Engineer: The target is a flavin reductase from Enterococcus. Its site is an exposed strand and the neighbouring loops, and our binder is a nanobody.

Target sequence: MDTWQNDCHWNQYAHSKGYTNLKAGHAVTFNLADQTLWEKIEKIAKTTGHPIMPDYKQKAGYSFCSDKFQLGKFTKLAGEEVATVRIKECPIQIETLVQRISTREDFAIVECEIVAIFVEEGILHDPTHINVDKWQPLIYKFREYTTANQSLSWNFRFQEFKES

Starting nanobody: QVQLQESGGGLVQAGGSLRLSCAVSGSTQIAEILGWYRQAPGKQREFVASIRRDGSTEYRDSVKGRFTISRDNAKNTVYLQMNSLKPEDTAVYYCNAMLVPRGEIVRIYFYWGQGTQVTVSS

Predicted complex (target, then binder):
Amino acid sequence: MDTWQNDCHWNQYAHSKGYTNLKAGHAVTFNLADQTLWEKIEKIAKTTGHPIMPDYKQKAGYSFCSDKFQLGKFTKLAGEEVATVRIKECPIQIETLVQRISTREDFAIVECEIVAIFVEEGILHDPTHINVDKWQPLIYKFREYTTANQSLSWNFRFQEFKES
Amino acid sequence: QVQLQESGGGLVQAGGSLRLSCAVSGSTQIAEILGWYRQAPGKQREFVASIRRDGSTEYRDSVKGRFTISRDNAKNTVYLQMNSLKPEDTAVYYCNAMLVPRGEIVRIYFYWGQGTQVTVSS
Repeated sequence: MDTWQNDCHWNQYAHSKGYTNLKAGHAVTFNLADQTLWEKIEKIAKTTGHPIMPDYKQKAGYSFCSDKFQLGKFTKLAGEEVATVRIKECPIQIETLVQRISTREDFAIVECEIVAIFVEEGILHDPTHINVDKWQPLIYKFREYTTANQSLSWNFRFQEFKES
Repeated sequence: QVQLQESGGGLVQAGGSLRLSCAVSGSTQIAEILGWYRQAPGKQREFVASIRRDGSTEYRDSVKGRFTISRDNAKNTVYLQMNSLKPEDTAVYYCNAMLVPRGEIVRIYFYWGQGTQVTVSS
């Protein structure tokens, strides 16, 4: 599959606050950050939206913040096809509706139907393909922020995306 | 508002043929990708075929050589010619469209039809 898909799947820890609020038919907007946003995200990551904090979060240096958008200096954009907000500074925003939730022990698999995608033109090769040299996703691994490596090579079918 | 309307479904004997049509209305935008998916009772919706604005196509392996997708960009319409039909092709067939309106930010919208029943008797 070498073009945009019209659905997506994600895993949610079954005991998290995010899962507790999730139901089929709900909207979920995925905001995909690039590597340049890591500092803004780290600033938010040290906070909680709940005014009463467990001891372990207090010892780890968490603080209360009721408006993480203001703290991270992120700009809310009204959702177009769904009510959940988009984040202007994220180069990719994906508006979805939850279709199915499958529970497996301590986690859930959430299947979402993609309704709309909003993408900065500068990271696209064409309307159906991301330019991997220009898309540097923010990746979080084991308490480290990183991004994807530079493109290594083209596969034998890459010529199908080139224009003459 | 964008709407997709399928037609051409029905009952046919194994080995027969059907031609599905789907018109995209409510937009002057020519769809970037038009496609067909199908869903049999109790099964997940599965990809059948797609065709890009430039005419390039993709097919599910099990329908290659039997099904042909085509499009008429002037009518914003996609067709699925289904030949050598088998009982396992029985499903509700859904049209799907990906529209990409022009703008400074790229907006990609996905639309689905209500589906048309295809039944292949042995």

Analyst: The structures and binding effects here, however plausible, are computed rather than measured. Numbering is sequential along each chain, with no antibody scheme. In the binder's CDR3, Val106, Ile108 and Phe110 form backbone hydrogen bonds with target Val119, Ile117 and Val115. This design is our first incumbent, meaning the best so far, on which each mutant is built.

Engineer: Does Arg52His/Glu104Pro gain or lose affinity? Arg52 in CDR2 grazes target Thr3 and His129, and Glu104 in CDR3 grazes target Glu121.

Analyst: Neither; predicted affinity is about the same, so the incumbent stays. His52 brushes target Thr128, and Pro104 gains a backbone hydrogen bond with target Glu121. Binder Glu32 and Gln44 also pick up contacts, without evident benefit.

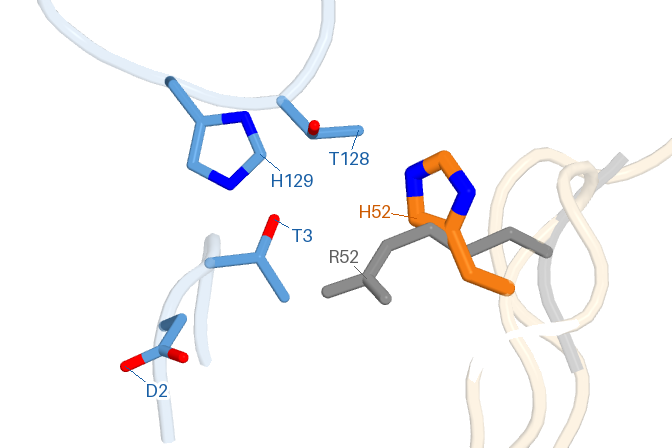
Arg52His near target Asp2, Thr3, Thr128 and His129, with the old side chain gray, the new one orange and target residues blue. In every panel, a dashed line is a polar contact in that particular model; only those that persist from model to model count as bonds in the text.

Engineer: What is your opinion of Gly103Arg/Phe110Lys? Gly103 in CDR3 skims target Glu121, while Phe110 rests against target Trp4, Asn6, Ile114 and Ile117.

Analyst: It is predicted to bind far more poorly. No reliable pose emerges. Putting a charge in that largely hydrophobic patch is plausibly costly, though Arg103 may contribute.

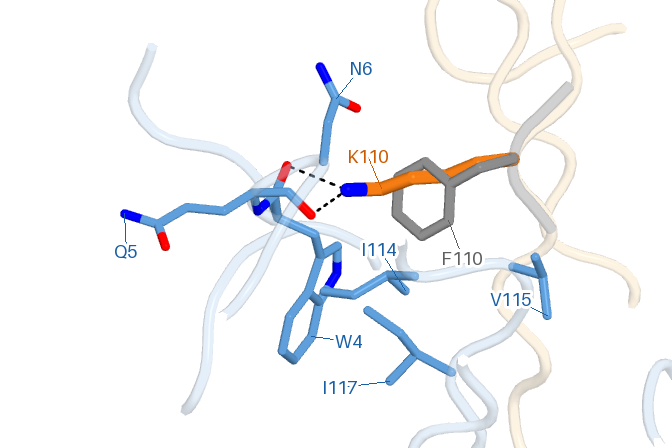
Phe110Lys with target Trp4, Asn6, Ile114 and Ile117.

Engineer: Should Arg107Ile/Phe110Met go into affinity maturation? Besides that ring, it replaces a CDR3 arginine that forms a salt bridge with target Glu80 and leans on target Phe118.

Analyst: No; it seems to undermine predicted binding severely. Ile107 keeps the Phe118 contact but loses the bridge. Met110 retains its backbone bond and touches target Trp4 and Asn6, but misses both isoleucines. Either loss could matter.

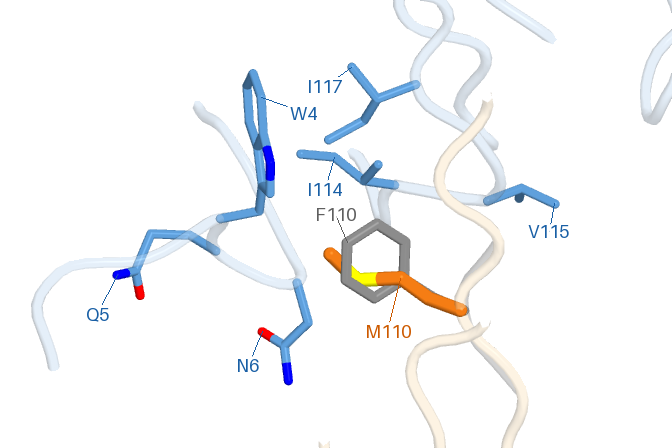
Phe110Met with target Trp4, Asn6, Ile114 and Ile117.

Engineer: With the same bridge and hydrophobic patch involved, does Arg107Gln/Phe110Tyr gain or lose affinity?

Analyst: It loses a great deal of predicted affinity, and its placement is uncertain. Glutamine lacks the charge for a salt bridge, and tyrosine's hydroxyl may fit the patch badly.

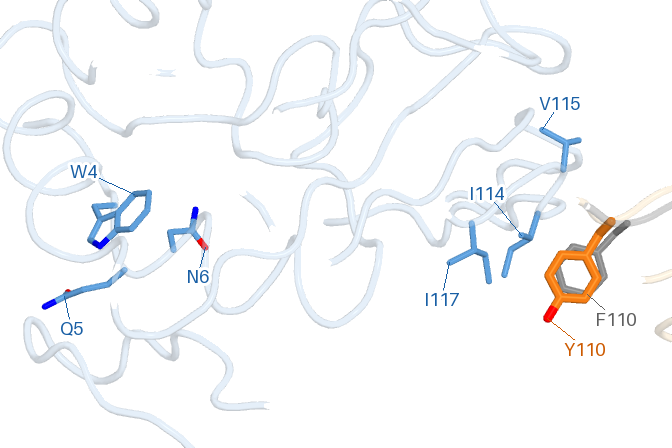
Phe110Tyr with target Trp4, Ile114 and Ile117.

Engineer: A colleague asks how Val106Thr/Tyr109Lys compares. Val106 lies against target Glu121 and Leu124. Tyr109, also in CDR3, hydrogen-bonds to target Glu80 and contacts target Glu81 and Ala116.

Analyst: Modelled binding is comparable, and the incumbent stays. Thr106 keeps the backbone bond and Leu124 contact, while Lys109 forms salt bridges with Glu80 and Glu81. These may only repay the lost packing and the cost of stripping water from the charges.

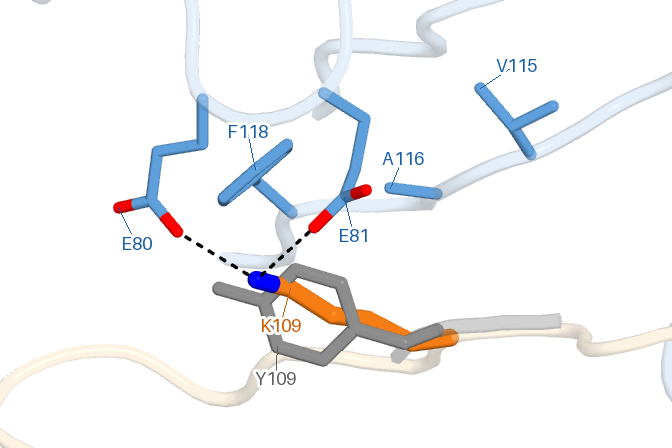
Tyr109Lys with target Glu80, Glu81 and Ala116.

Engineer: Should Glu104Ser/Tyr109Arg go forward? It changes the light touch on target Glu121 and the tyrosine beside target Glu80 and Glu81.

Analyst: No; it is expected to weaken binding. Ser104 still grazes Glu121, and Arg109 bridges Glu80 and Glu81 while trading target Ala116 for Phe118. These seemingly favorable contacts don't explain the decline.

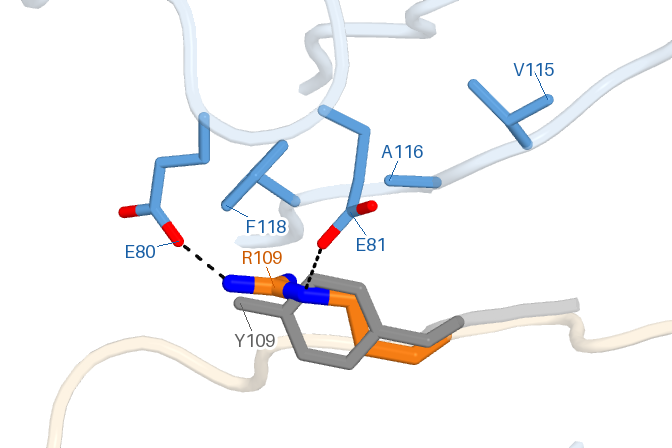
Tyr109Arg with target Glu80, Glu81 and Phe118.

Engineer: Does Val106Gln/Phe110Leu gain or lose affinity? The valine meets target Glu121 and Leu124, and the phenylalanine sits in the patch around target Trp4.

Analyst: Computed affinity falls sharply, with no dependable pose. Leucine may be a poor substitute for a broad, flat ring, or the longer, polar glutamine may suit Leu124 badly.

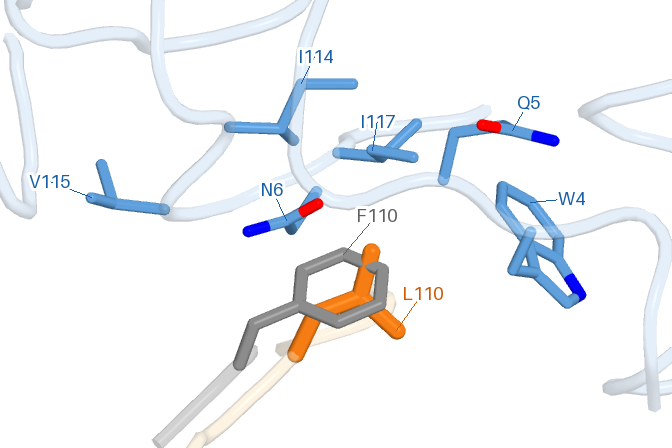
Phe110Leu with target Trp4, Ile114 and Ile117.

Engineer: What is your view of Arg107Tyr/Phe110Leu? The same ring is replaced, now along with the arginine that pairs with target Glu80.

Analyst: It is predicted to bind much more poorly, again without a trustworthy pose. Every mutant replacing Phe110 has fallen steeply, which implicates that ring, although none changes it alone.

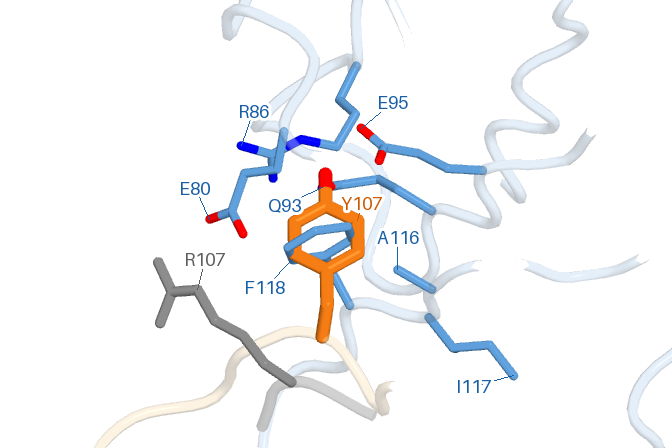
Arg107Tyr laid onto the earlier design's pose, with target Glu80 and Phe118.

Engineer: Does Asp54Ser/Tyr109His belong in maturation? Asp54 in CDR2 has no stable contact, whereas Tyr109 meets target Glu80, Glu81 and Ala116.

Analyst: No; modelled binding weakens. Ser54 only brushes target Glu163 and Ser164. His109 hydrogen-bonds to Glu81 but gives up Glu80 and Ala116, so the smaller ring may cover this surface less well.

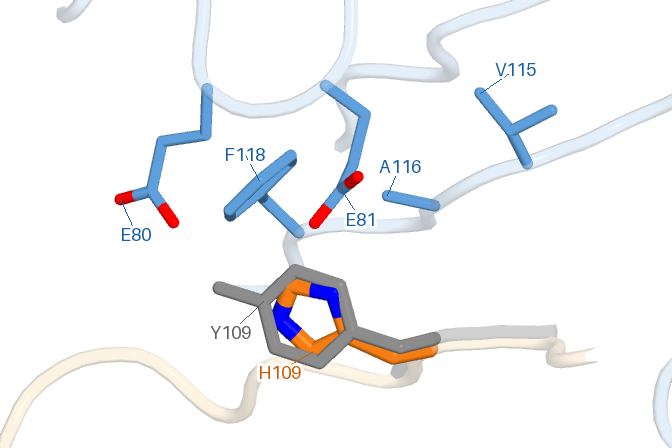
Tyr109His with target Glu80, Glu81 and Ala116.

Engineer: Explain whether Val106Asn/Tyr109Lys gains or loses affinity. The valine lies on target Glu121 and Leu124, and the tyrosine by target Glu80 and Glu81.

Analyst: It loses predicted affinity. Lys109 makes both salt bridges again, and Asn106 keeps the backbone bond but none of the packing. Since Val106Thr/Tyr109Lys holds level, the difference lies at 106, where a branched side chain touching Leu124 appears useful.

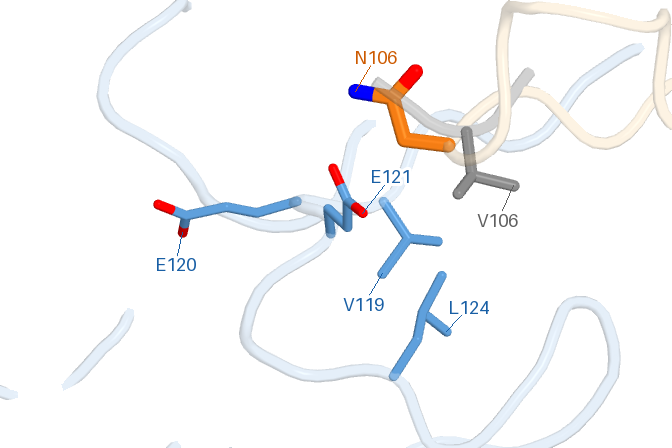
Val106Asn with target Val119, Glu121 and Leu124.

Engineer: Would you expect Gly103Leu/Ile105Leu to bind better or worse? Gly103 skims target Glu121, and Ile105 in CDR3 rests on target Phe118 and Val119.

Analyst: Worse, by prediction. Leu103 finds no lasting contact, while Leu105 keeps both partners and adds target Glu120. The contacts offer little explanation; perhaps the loop needs glycine's backbone freedom.

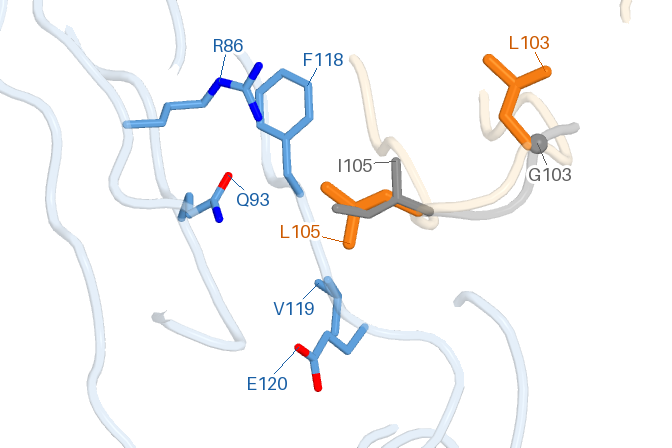
Gly103Leu/Ile105Leu with target Phe118, Val119 and Glu120.

Engineer: Should Gln29Leu/Glu58Lys go into maturation? Gln29 in CDR1 has no regular partner, and Glu58 in CDR2 sits near target Asp2, which is also negative.

Analyst: Yes; it seems to boost predicted binding, and this mutant becomes the incumbent. Leu29 makes no steady contact, and Lys58 grazes target Met1. Binder Ile33 now meets Asp2, and binder Glu104 gains a backbone bond with target Glu121. Relief of charge repulsion is one possible cause, but neither edit is isolated.

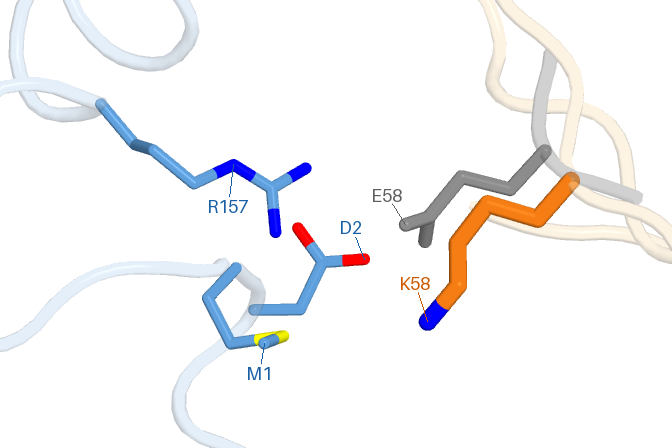
Glu58Lys with target Met1, Asp2 and Arg157.

Engineer: Does Ile108Tyr/Tyr109His gain or lose against that incumbent? Ile108 nestles against target Trp4 and Ile117, and Tyr109 against target Glu80, Glu81 and Ala116.

Analyst: It loses computed affinity. Tyr108 keeps Ile117, reaches target Val119 and hydrogen-bonds to the backbone of target Pro127, but leaves Trp4. His109 again holds only Glu81, and contacts shift elsewhere. The new interactions apparently fail to offset those lost.

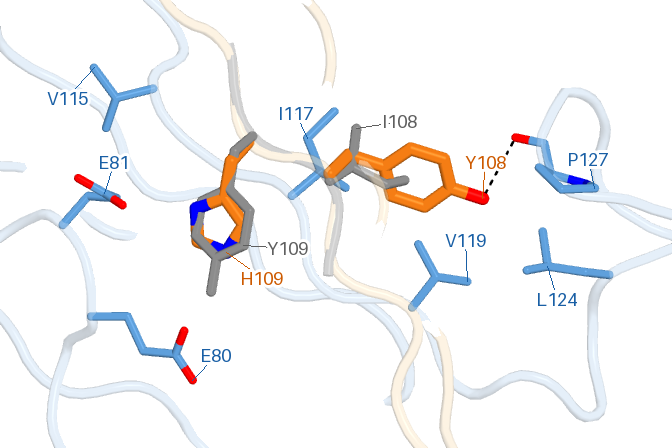
Ile108Tyr/Tyr109His with target Glu80, Glu81, Ile117, Val119 and Pro127.

Engineer: I would value your opinion on Glu104Trp/Val106Arg. Glu104 has its backbone bond with target Glu121, and Val106 touches target Glu121 and Leu124.

Analyst: It is expected to bind far more poorly. Trp104 has no stable contact. Arg106 keeps its backbone bond but lies along target Val119 and Glu120, away from Leu124. Losing both the Leu124 packing and the Glu121 bond may loosen this end of the pairing.

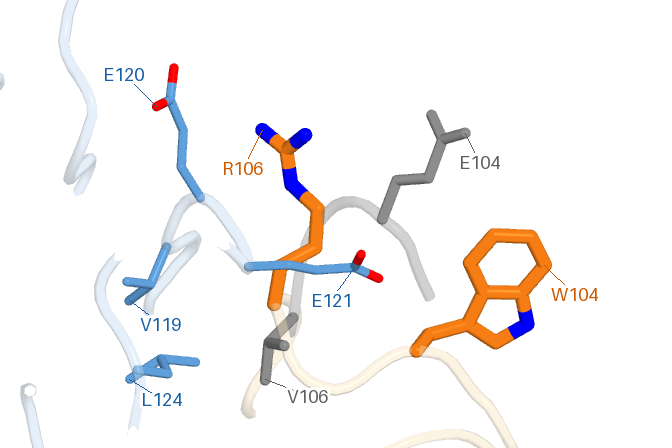
Glu104Trp/Val106Arg with target Val119, Glu120, Glu121 and Leu124.

Engineer: Should Pro101Ile/Glu104Pro go forward? Pro101 in CDR3 has no consistent contact, and Glu104 bonds through its backbone to target Glu121.

Analyst: Yes; predicted binding improves greatly, making this the incumbent. Ile101 has no steady partner either, Pro104 keeps the bond, and binder Val106 adds packing against target Val119, while some contacts elsewhere disappear. That hardly explains so large a gain. Moving the proline may favor the loop's bound shape, though Glu104Pro brings no clear gain alongside Arg52His.

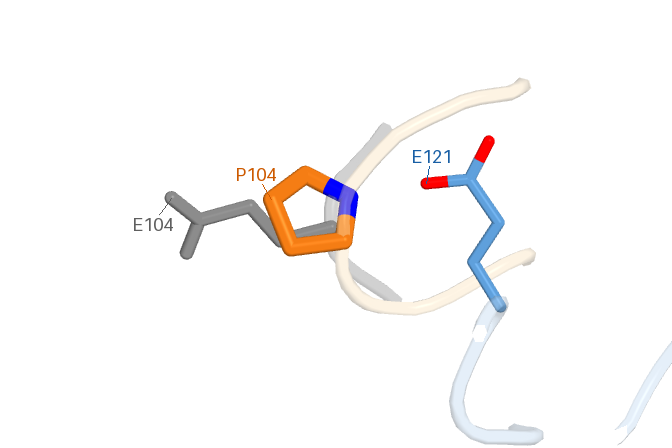
Glu104Pro with target Glu121.

Engineer: Does Gly103Asn/Tyr109Arg gain or lose affinity? Gly103 still skims target Glu121, and Tyr109 still meets target Glu80, Glu81 and Ala116.

Analyst: Modelled affinity drops steeply. Arg109 bridges Glu80 and Glu81, but Asn103 has no lasting contact, and binder Pro104 loses its bond with Glu121. Replacing glycine may distort the turn, although the earlier Arg109 mutant also declines.

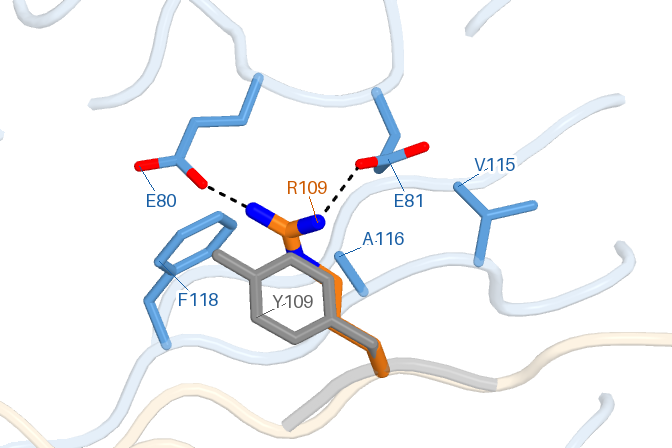
Tyr109Arg with target Glu80, Glu81 and Ala116.

Engineer: My colleague wonders how Lys58Glu/Pro104Gly compares. Lys58 grazes target Met1 and Glu160, and Pro104 has the backbone bond with target Glu121.

Analyst: Predicted binding is comparable, so the incumbent stays. Glu58 rests on Met1, again near the like charge of target Asp2, and Gly104 keeps the bond. Unless the edits offset each other, neither Lys58 nor Pro104 seems essential, which weakens the case for charge relief or proline rigidity behind the earlier gains.

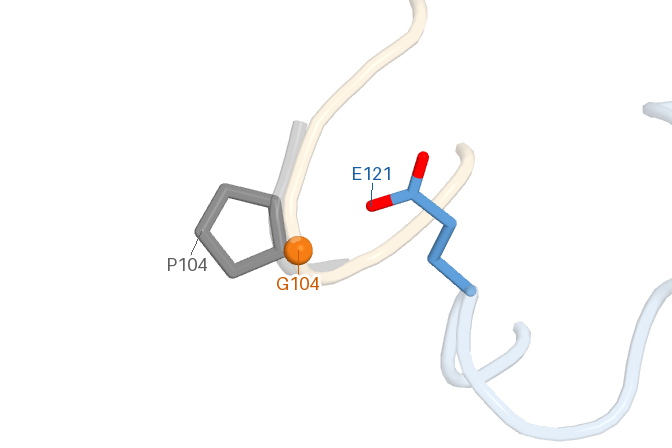
Pro104Gly with target Glu121.

Engineer: Which design is best overall?

Analyst: The one carrying Gln29Leu/Glu58Lys/Pro101Ile/Glu104Pro. It is predicted to bind far better than the start, with a confidently modelled interface.

Final nanobody: QVQLQESGGGLVQAGGSLRLSCAVSGSTLIAEILGWYRQAPGKQREFVASIRRDGSTKYRDSVKGRFTISRDNAKNTVYLQMNSLKPEDTAVYYCNAMLVIRGPIVRIYFYWGQGTQVTVSS

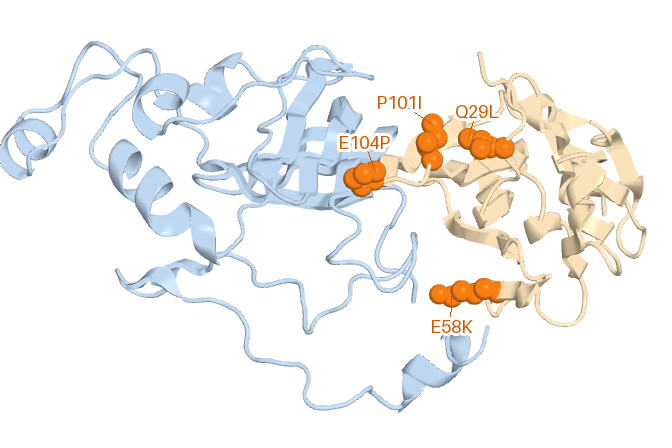
The final complex, with the target pale blue, the binder pale orange and side chains that differ from the start as orange spheres.

Engineer: What does this target want from a binder?

Analyst: The predictions favor a CDR3 whose backbone pairs with target Val115, Ile117, Val119 and Glu121. Along it, they favor Phe110 against target Ile114 and Ile117, an aliphatic Ile108 against target Trp4, a hydrophobic Ile105 on target Phe118, and a small branched residue at 106, valine or threonine, against target Leu124. Binder Arg107 and Tyr109 serve the acidic patch at target Glu80 and Glu81. Lysine can be tolerated at 109, but its salt bridges bring no evident gain.

In the binder's adjoining turn, they favor Gly103 and Ile101, with proline or possibly glycine at 104. Leu29 and Lys58 help as a pair. They disfavor mutants that replace Phe110, Arg107 or Gly103, put histidine or arginine at 109, or put asparagine, glutamine or arginine at 106, though paired edits leave individual blame uncertain. The predicted gains come from keeping binder residues 105 to 110 intact and adjusting the loops around them.